# A minibinder against the jockey element polymerase of Trichonephila clavipes

The binder covers a mostly helical surface where hydrophobic side chains lie among lysines, arginines and histidines. This surface belongs to the RNA-directed DNA polymerase from mobile element jockey of *Trichonephila clavipes*, and the sequence used may be a single domain of it.

Target sequence: MFADDIAVISQNKRFSVVISNLQHYISLLELWLNDWKVKVNASKSACLMFARRSQLPVGLTPVTIFGQPVPWVNVAKYLGLFLDAKLTFAYHIEQTRKKAIAVHAMLKKLISRRSKLAIRHKVLLYKSIIRPVMCYGSQIFGSAGMCHLKKLHALTNSFLRQIVNAPWFIRNEVIYRDLKIKPFLPHIKDLSKRFFNKLPNVPNELISNQPAYDPAVPSSQKRPRALLDHDFISFPQAKRLRA

Starting design: MVSFGAEGDTLELEVEDEDGDRVVLRVPFDELEDDEDDEDEDDEEAAVRVRAILLSKLLDLGKSSEEELKVIFTIALGNPEVIDRAVEAVRRRR

The two are predicted to dock like this:
Amino acid sequence: MFADDIAVISQNKRFSVVISNLQHYISLLELWLNDWKVKVNASKSACLMFARRSQLPVGLTPVTIFGQPVPWVNVAKYLGLFLDAKLTFAYHIEQTRKKAIAVHAMLKKLISRRSKLAIRHKVLLYKSIIRPVMCYGSQIFGSAGMCHLKKLHALTNSFLRQIVNAPWFIRNEVIYRDLKIKPFLPHIKDLSKRFFNKLPNVPNELISNQPAYDPAVPSSQKRPRALLDHDFISFPQAKRLRA
Amino acid sequence: MVSFGAEGDTLELEVEDEDGDRVVLRVPFDELEDDEDDEDEDDEEAAVRVRAILLSKLLDLGKSSEEELKVIFTIALGNPEVIDRAVEAVRRRR
């Protein structure tokens, strides 16, 4: 159940137990909200049932808060991420593509083939303004299937090809080498490595005491660190270049 | 309303202020580049530094219009939806 900045999670093998436990936790939350005289709008709240491999039951029993029904949805937005029932992140990735295309359009006069800017300045704008849009939340949506992640990868290749005015026969590997830029997939893998490597050093003990990533242990396909299991082709480190 | 442009080696951001006047922020690209030692700074650190420089310049121009807040947070966070929430919070104070 998602409402404003509040998320309530219930987990069980049986959907009926998930719902009954969730309703119980909401009843406890209602007591707390009453004590602090806080109102929650049930119609602006959402419930999402996660089931990657199971069929979702038809006609889920409505969950209520203060006697008002909370709608069951197929996609819920939380902390800037779109979460879907199967945790595919397909919807989130498509929304991210649309945002990246819009930001690229805002910059088109500066980074297009007809712009007089030096290539190094076009790359700086790409890395600093466009690419961060596509990388937001990649530590979480990086567990998506490769077919979805490749859509963002392909979009970045299109942007880079426009920056260098590459004809169709020039391979992306040549562009990466010439621009000294990581491809998108290795880049988000590095972002995930930095994120998970910093967790032991966070002052909050609930966060810092999470188990370390162990590549020798067989991963379940539901682990948030699944992106680290992929072995992408390494690219040479950047050398000093003058464009 | 925000638009991006360039004049020579200078990045231009055009922002419409509360009075409807256009304000143009001009930042030379050499201020955005690492002009000392660029091989020790990785791409993510450089992107954060560039966003921090642009944010600082925008804050120096002045304040608190909805459009200025959107530009500030778009550059700083890379997520305009966070900016919409921040703008809405500012509106509730008025």
């Amino acid at each position: 159940m998602f409402a404003d900045d509040i998320a309530v999670i219930s987990q069980n093998k049986r959907f009926s137990v998930v719902i009954s436990n969730l309703q119980h936790y909401i009843s406890l939350l209602e007591l707390w909200l009453n004590d602090w005289k806080v109102k929650v709008n049930a119609s602006k709240s959402a419930c999402l049932m996660f089931a990657r491999r199971s069929q979702l039951p038809v006609g889920l029993t409505p969950v209520t808060i203060f006697g008002q029904p909370v709608p069951w949805v197929n996609v819920a937005k939380y902390l800037g991420l779109f979460l879907d029932a199967k945790l595919t992140f397909a919807y989130h990735i498509e929304q991210t593509r649309k945002k990246a295309i819009a930001v690229h359009a805002m910059l088109k006069k500066l980074i297009s083939r007809r712009s007089k800017l030096a290539i190094r300045h076009k790359v700086l704008l790409y890395k600093s303004i466009i690419r961060p849009v596509m990388c937001y939340g990649s530590q979480i949506f990086g567990s998506a299937g490769m077919c979805h992640l490749k859509k963002l990868h392909a979009l970045t290749n299109s942007f880079l090809r426009q920056i260098v005015n590459a004809p169709w026969f020039i391979r992306n590997e040549v562009i990466y080498r010439d621009l000294k830029i990581k491809p998108f997939l290795p880049h988000i893998k590095d972002l995930s490595k930095r994120f998970f490597n910093k967790l032991p050093n966070v002052p909050n003990e609930l966060i810092s005491n999470q188990p370390a990533y162990d590549p020798a242990v067989p991963s379940s396909q539901k682990r948030p660190r699944a992106l680290l299991d992929h072995d992408f082709i390494s690219f040479p480190q950047a050398k000093r270049l003058r464009a | 309303m925000v638009s991006f442009g360039a004049e020579g080696d200078t990045l231009e951001l055009e922002v419409e202020d509360e009075d409807g006047d256009r304000v143009v922020l001009r930042v030379p690209f050499d201020e955005l580049e690492d002009d000392e030692d660029d091989e020790d700074e990785d791409d993510e650190e450089a992107a954060v530094r560039v966003r921090a420089i642009l944010l600082s310049k925008l804050l120096d121009l002045g304040k608190s219009s909805e459009e200025e807040l959107k530009v500030i947070f778009t550059i700083a966070l890379g997520n305009p939806e966070v900016i919409d929430r921040a703008v809405e919070a500012v509106r509730r104070r008025r």

The binder has 94 residues, and every higher residue number below belongs to the target. Each variant is made from the current lead and compared with it. All structures are computational predictions, and the outcomes are calculated from their interfaces rather than measured.

## The first two helices and the long loop

R51Q changes Arg51 in the binder's first helix, which rests against target Pro132. This variant is predicted to bind far more tightly than the starting design and becomes the current lead. The binder shifts, and Gln51 hydrogen bonds to the backbone of target Ser128. A neutral amide plausibly suits this basic surface better than another positive charge.

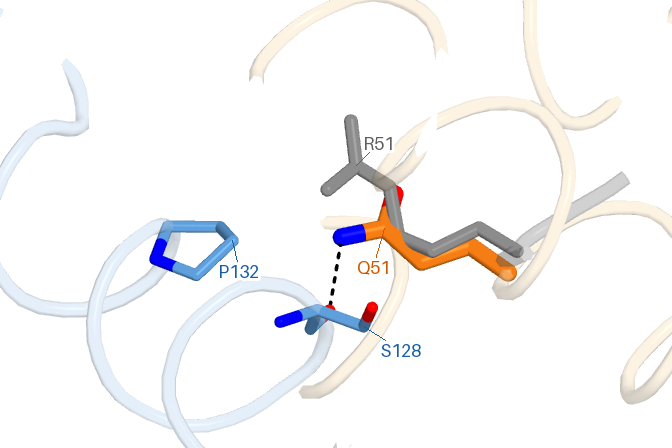
R51Q beside target Ser128 and Pro132, with the old side chain gray, the new one orange and target residues blue. In every panel, a dashed line is a polar contact in that particular model; the text counts only contacts that most of the models share.

L32K/L77A replaces Leu32 in the binder's long loop, which touches target Leu124, and Leu77 in its second helix, which touches Lys99 and Tyr136. The prediction is a much worse binder, with no reliable placement on the target. Lost hydrophobic contact or added positive charge could be responsible, and the two changes cannot be separated.

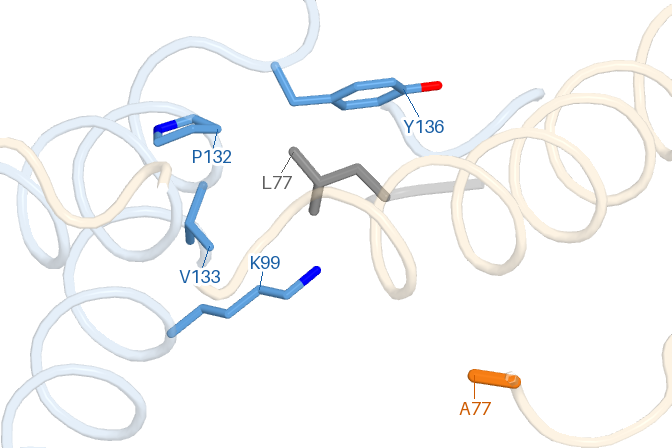
L77A with target Lys99, Pro132, Val133 and Tyr136.

F29L alters the loop residue Phe29, whose ring lies against target Leu117, His121 and Leu125. The change is expected to render the binder far less potent at binding. No dependable bound arrangement emerges, which suggests that leucine, though hydrophobic, cannot cover this patch as the broad ring does.

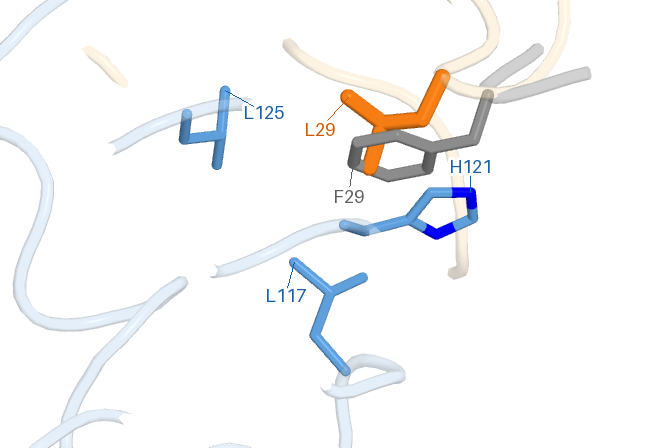
F29L with target Leu117, His121 and Leu125.

D9E/E44A changes Asp9, a loop residue that grazes target His121, and Glu44, which contacts Leu191 from the first helix. In the model this variant binds less strongly. Glu9 hydrogen bonds to His121, while Ala44 only skims His187, Leu191 and Arg194. Elsewhere, binder Ala6 gains contact with Leu117 and Val50 loses Leu124. The lost packing may outweigh the gains, though neither change is tested alone.

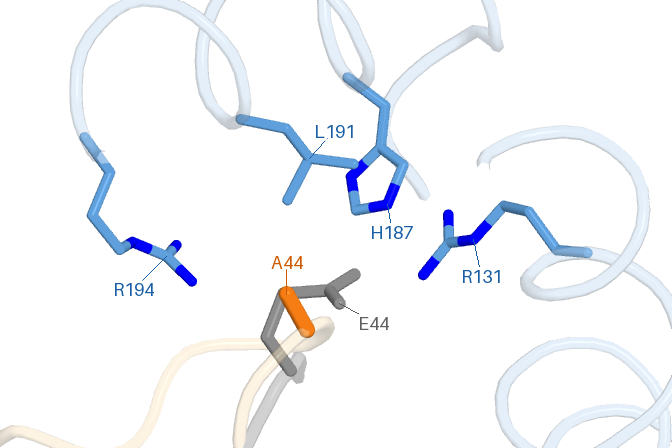
E44A with target Arg131, His187, Leu191 and Arg194.

A47M enlarges Ala47, which sits against target Ser128 in the binder's first helix. The variant is computed to bind much less tightly than the current lead. Met47 keeps Ser128 and also reaches Pro132, so the contacts do not explain the loss. One possibility is that a long side chain keeps the helix from seating closely.

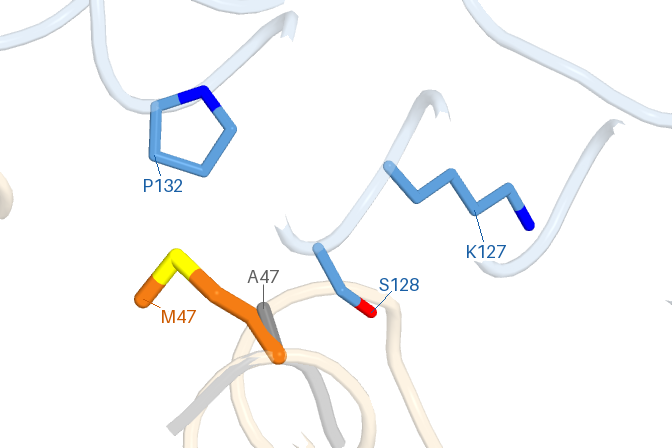
A47M with target Lys127, Ser128 and Pro132.

A6K/F29L changes Ala6 in the first strand, which lightly touches target Leu110 and Leu117, and again removes the ring lying on Leu117, His121 and Leu125. It is modelled as a far worse binder and cannot be placed with confidence. F29L alone already causes a large loss, so Lys6 offers no apparent rescue and its own effect is unknown.

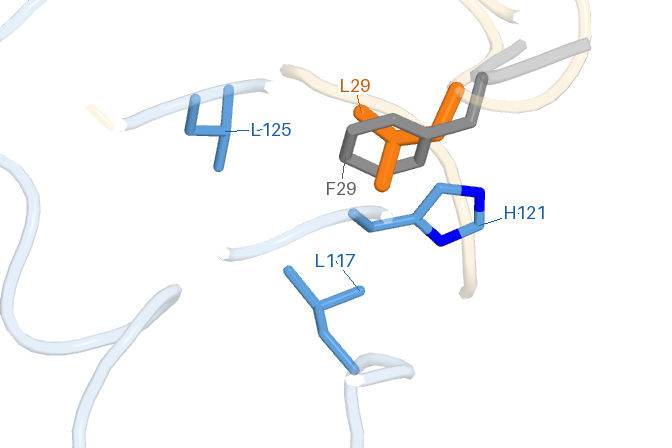
The F29L change of A6K/F29L, with target Leu117, His121 and Leu125.

## The surface around target Ser128 and Ile129

I72Q/L77Q alters the second helix, where Ile72 has no consistent target contact and Leu77 meets Lys99 and Tyr136. The pair is predicted to render the binder more potent at binding, and it joins R51Q in the current lead. The binder repositions, with Gln77 against Ile129 and Gln72 still lacking a steady partner. Binder Glu33 now packs against His121, the Ile75 backbone hydrogen bonds to Lys99, and Asn79 hydrogen bonds to the Pro132 backbone, while Leu32 loosens from Leu124. The gain may come from this new seating, and neither change can be credited alone.

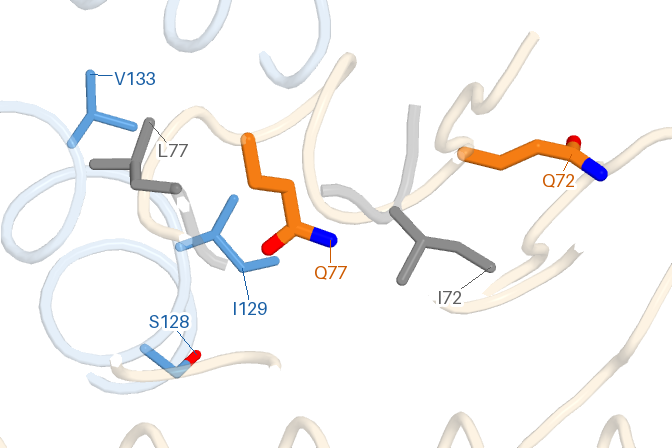
I72Q/L77Q with target Ser128, Ile129 and Val133.

A47Q puts a polar side chain in place of binder Ala47, which contacts target Ser128. This variant is expected to bind far less strongly, and its position on the target is uncertain. Since methionine and glutamine both fare badly here, size is a likelier cause than polarity.

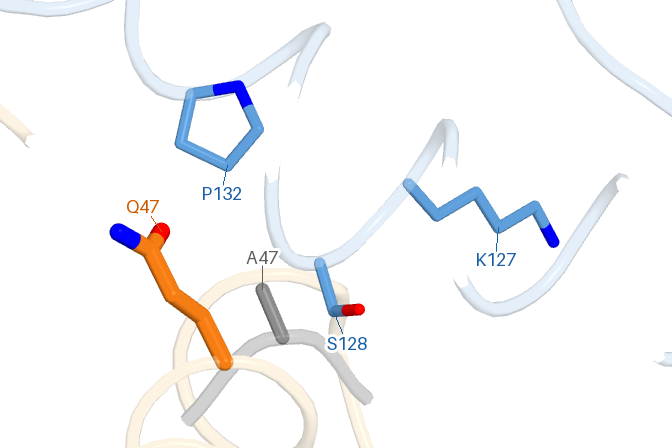
A47Q with target Lys127, Ser128 and Pro132.

Q51R restores arginine where binder Gln51 hydrogen bonds to the target's Ser128 backbone. The variant is predicted to bind far less tightly than the current lead. Arg51 keeps that bond and adds contact with Ile129, so the bond alone cannot explain the preference for glutamine. Arginine's bulk, or its charge near target Lys127 and Arg131, may be the cost.

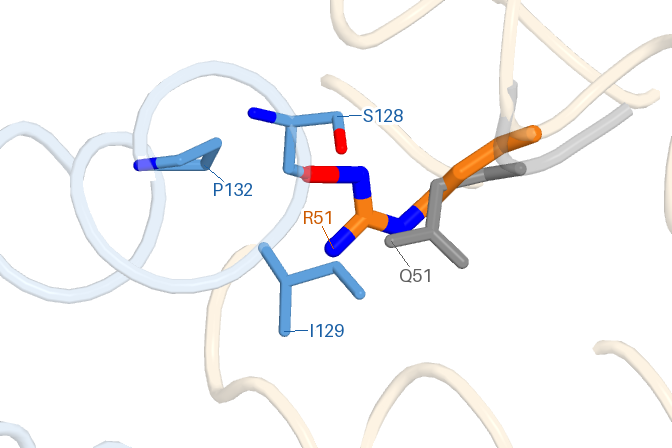
Q51R with target Ser128, Ile129 and Pro132.

V50L lengthens Val50 in the first helix, which contacts target Leu124 and Ser128. The calculation points to a much worse binder. Leu50 meets Ser128 and Ile129, and the binder moves. Its Leu11 gains Leu125, but Glu33 stops packing against His121, and Asp43 loses both packing and its salt bridge with Lys127. The larger side chain seems to lever the binder away from these partners.

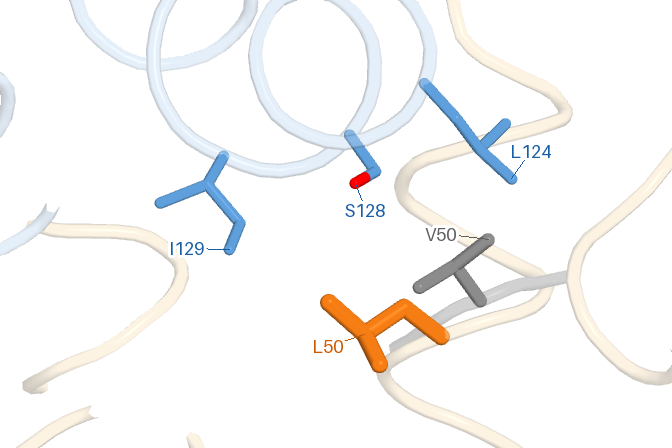
V50L with target Leu124, Ser128 and Ile129.

Q77T shortens binder Gln77, which lies against target Ile129. The change leaves predicted binding potency about the same and is not carried forward. Thr77 only brushes Lys99 and Val133, suggesting that close packing from this position is dispensable in the current lead.

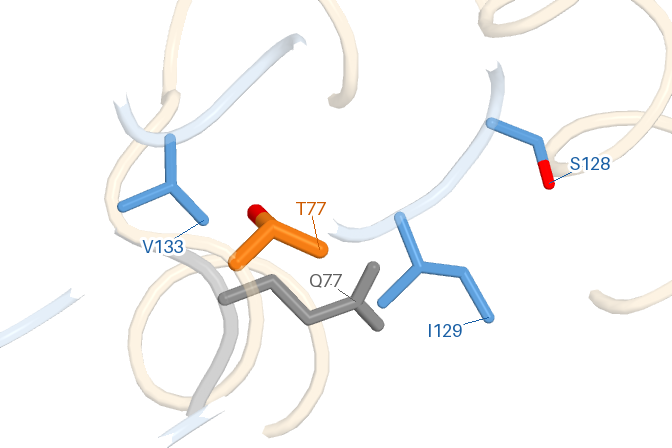
Q77T with target Ser128, Ile129 and Val133.

## The stretch from target Leu117 to Arg131

L32M/E33N changes two neighbours in the binder's loop. Leu32 is in marginal contact with target Leu124, while Glu33 forms a salt bridge with Arg120 and both hydrogen bonds to and packs against His121. As modelled, the variant binds much less strongly. Met32 stays marginal and Asn33 scarcely reaches Arg120, His121 and Leu124, although binder Gln77 gains a hydrogen bond to the Ser128 backbone. Loss of the carboxylate is a plausible cause, but no variant isolates it.

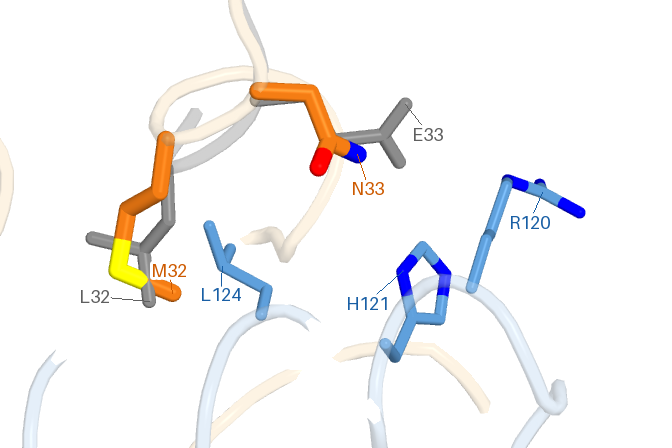
L32M/E33N with target Arg120, His121 and Leu124.

A46L enlarges Ala46, a first-helix residue that just reaches target Ser128. This variant is predicted to bind more tightly and becomes the current lead. Leu46 rests on Leu124 and Lys127, and binder Ala76 gains contact with Met106 as Val50 gives up Leu124. Leucine probably fills available space beside the target leucine and the hydrocarbon stem of the lysine.

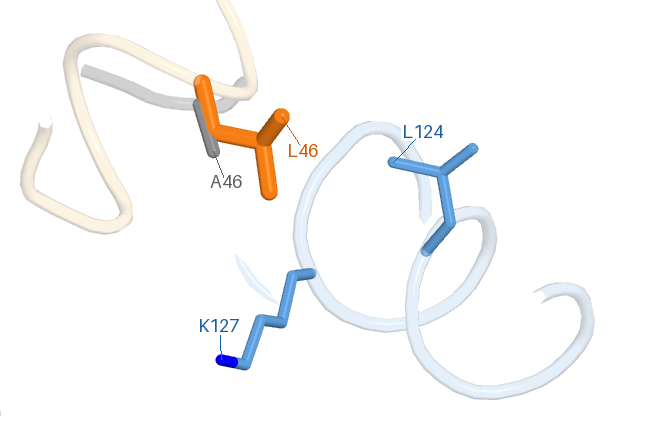
A46L with target Leu124 and Lys127.

F29E puts an acid in place of the binder ring that covers target Leu117, His121 and Leu125. The computed result is a far worse binder with no trustworthy docked position. Despite the basic residues nearby, this largely hydrophobic patch appears to need the ring, consistent with F29L.

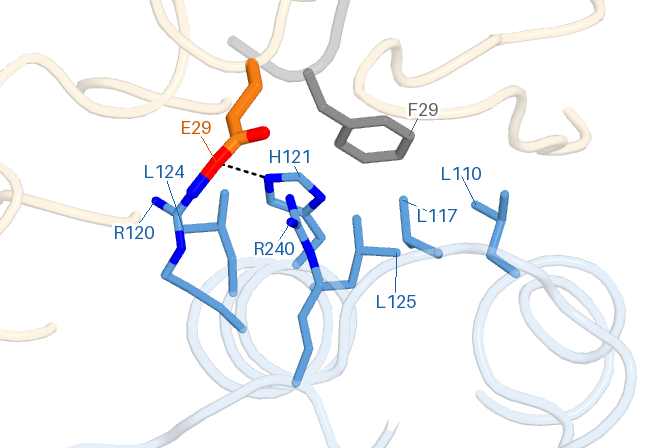
F29E with nearby target residues, including Leu117, Arg120, His121 and Leu125.

D43W replaces Asp43 in the first helix, which lies against target Lys127 and Arg131 and forms salt bridges with both. The change is expected to render the binder far less potent at binding, and the model finds no convincing complex. Tryptophan cannot pair with these charges, and its bulk may add to the penalty.

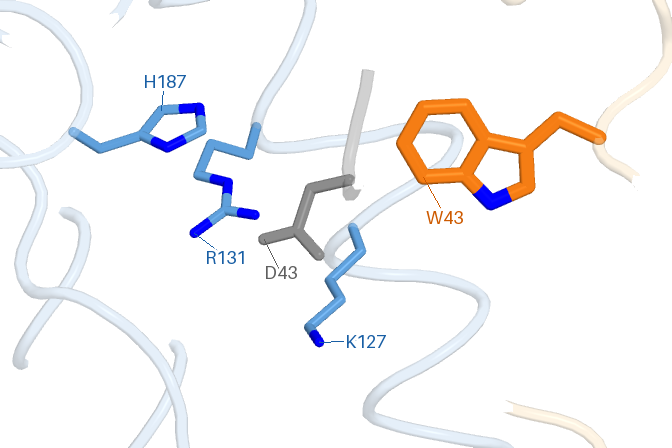
D43W with target Lys127, Arg131 and His187.

## The edge near target Tyr136 and the outside of the first helix

Q77N/N79L changes binder Gln77, which contacts target Ile129 and now hydrogen bonds to its backbone, and the loop residue Asn79, which bonds to the Pro132 backbone and touches Pro132 and Tyr136. By prediction, this variant binds less strongly. Asn77 makes only glancing contacts, and Leu79 lies on Pro132, Val133 and Tyr136 without the hydrogen bond. Binder Phe4, Asp43 and Leu46 gain contacts, but the salt bridges from Asp42 to Arg194 and from Asp43 to Lys127 disappear. The new contacts apparently do not repay the polar ones lost with this pair.

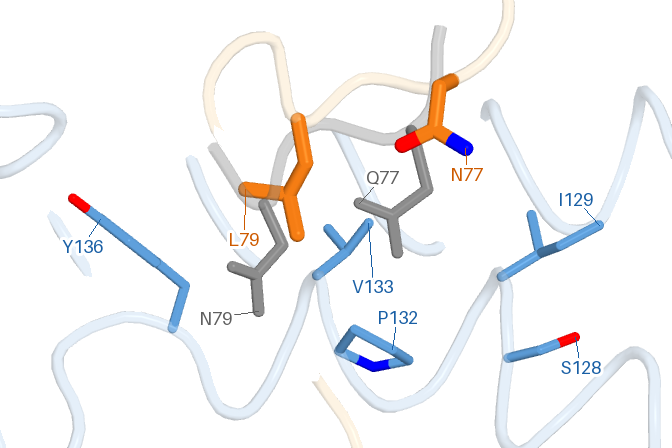
Q77N/N79L with target Ser128, Ile129, Pro132, Val133 and Tyr136.

V48F enlarges Val48, a first-helix residue with no stable target contact. The variant is computed to bind far less tightly than the current lead. Phe48 does not engage the target either, yet binder Ala6 loses Leu110, Ala76 loses Met106, and Ile75 loses its backbone hydrogen bond to Lys99. The effect seems indirect, perhaps through disturbed packing within the binder.

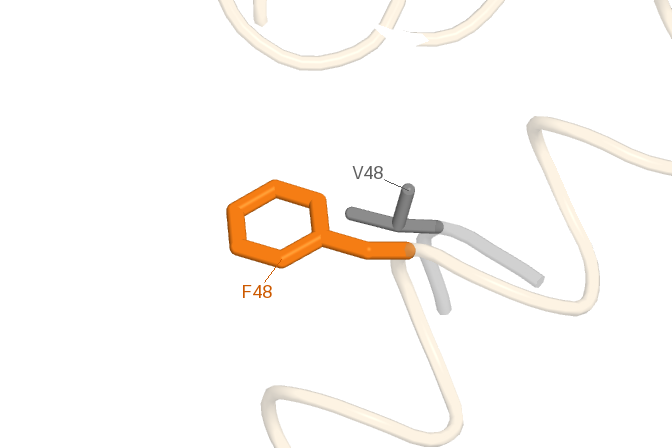
V48F, with no target residue close enough to be drawn.

## What this surface favors

The best design overall is A46L/R51Q/I72Q/L77Q. It is predicted to bind far better than the starting design, and its interface is modelled with confidence.

Final design: MVSFGAEGDTLELEVEDEDGDRVVLRVPFDELEDDEDDEDEDDEELAVRVQAILLSKLLDLGKSSEEELKVQFTIAQGNPEVIDRAVEAVRRRR

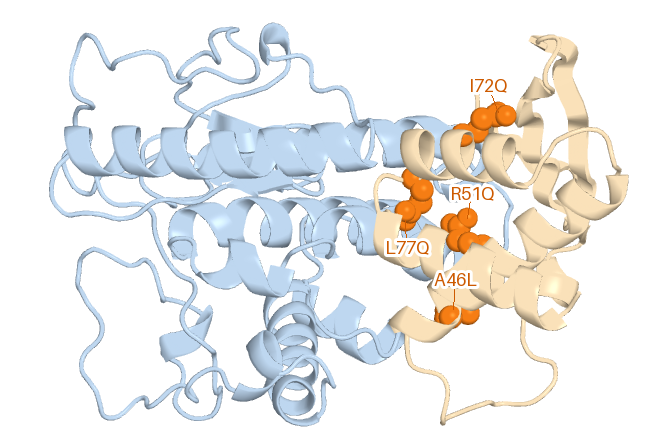
The final complex, with the target pale blue, the binder pale orange and side chains that differ from the start as orange spheres.

The predictions favor hydrophobic contacts bordered by acids. Binder position 29 prefers phenylalanine over target Leu117, His121 and Leu125, and position 46 prefers leucine to alanine against Leu124 and Lys127. Binder Phe4 covers Met106, Leu107 and Ile129, though it is never varied. The target's positive charges are met by Glu33 at Arg120, Asp42 at Arg194, and Asp43 at Lys127 and Arg131, of which only Asp43 is changed on its own.

Around target Ser128, the predictions favor compact residues at binder positions 47 and 50, here alanine and valine, and neutral glutamine at 51. The amides of binder Gln51, Gln77 and Asn79 hydrogen bond to the target backbone, although position 77 also tolerates threonine in an earlier lead. The changes to avoid are removing the ring at 29, giving up the salt-bridging acids, placing arginine at 51, and adding bulk at 47, 48 or 50.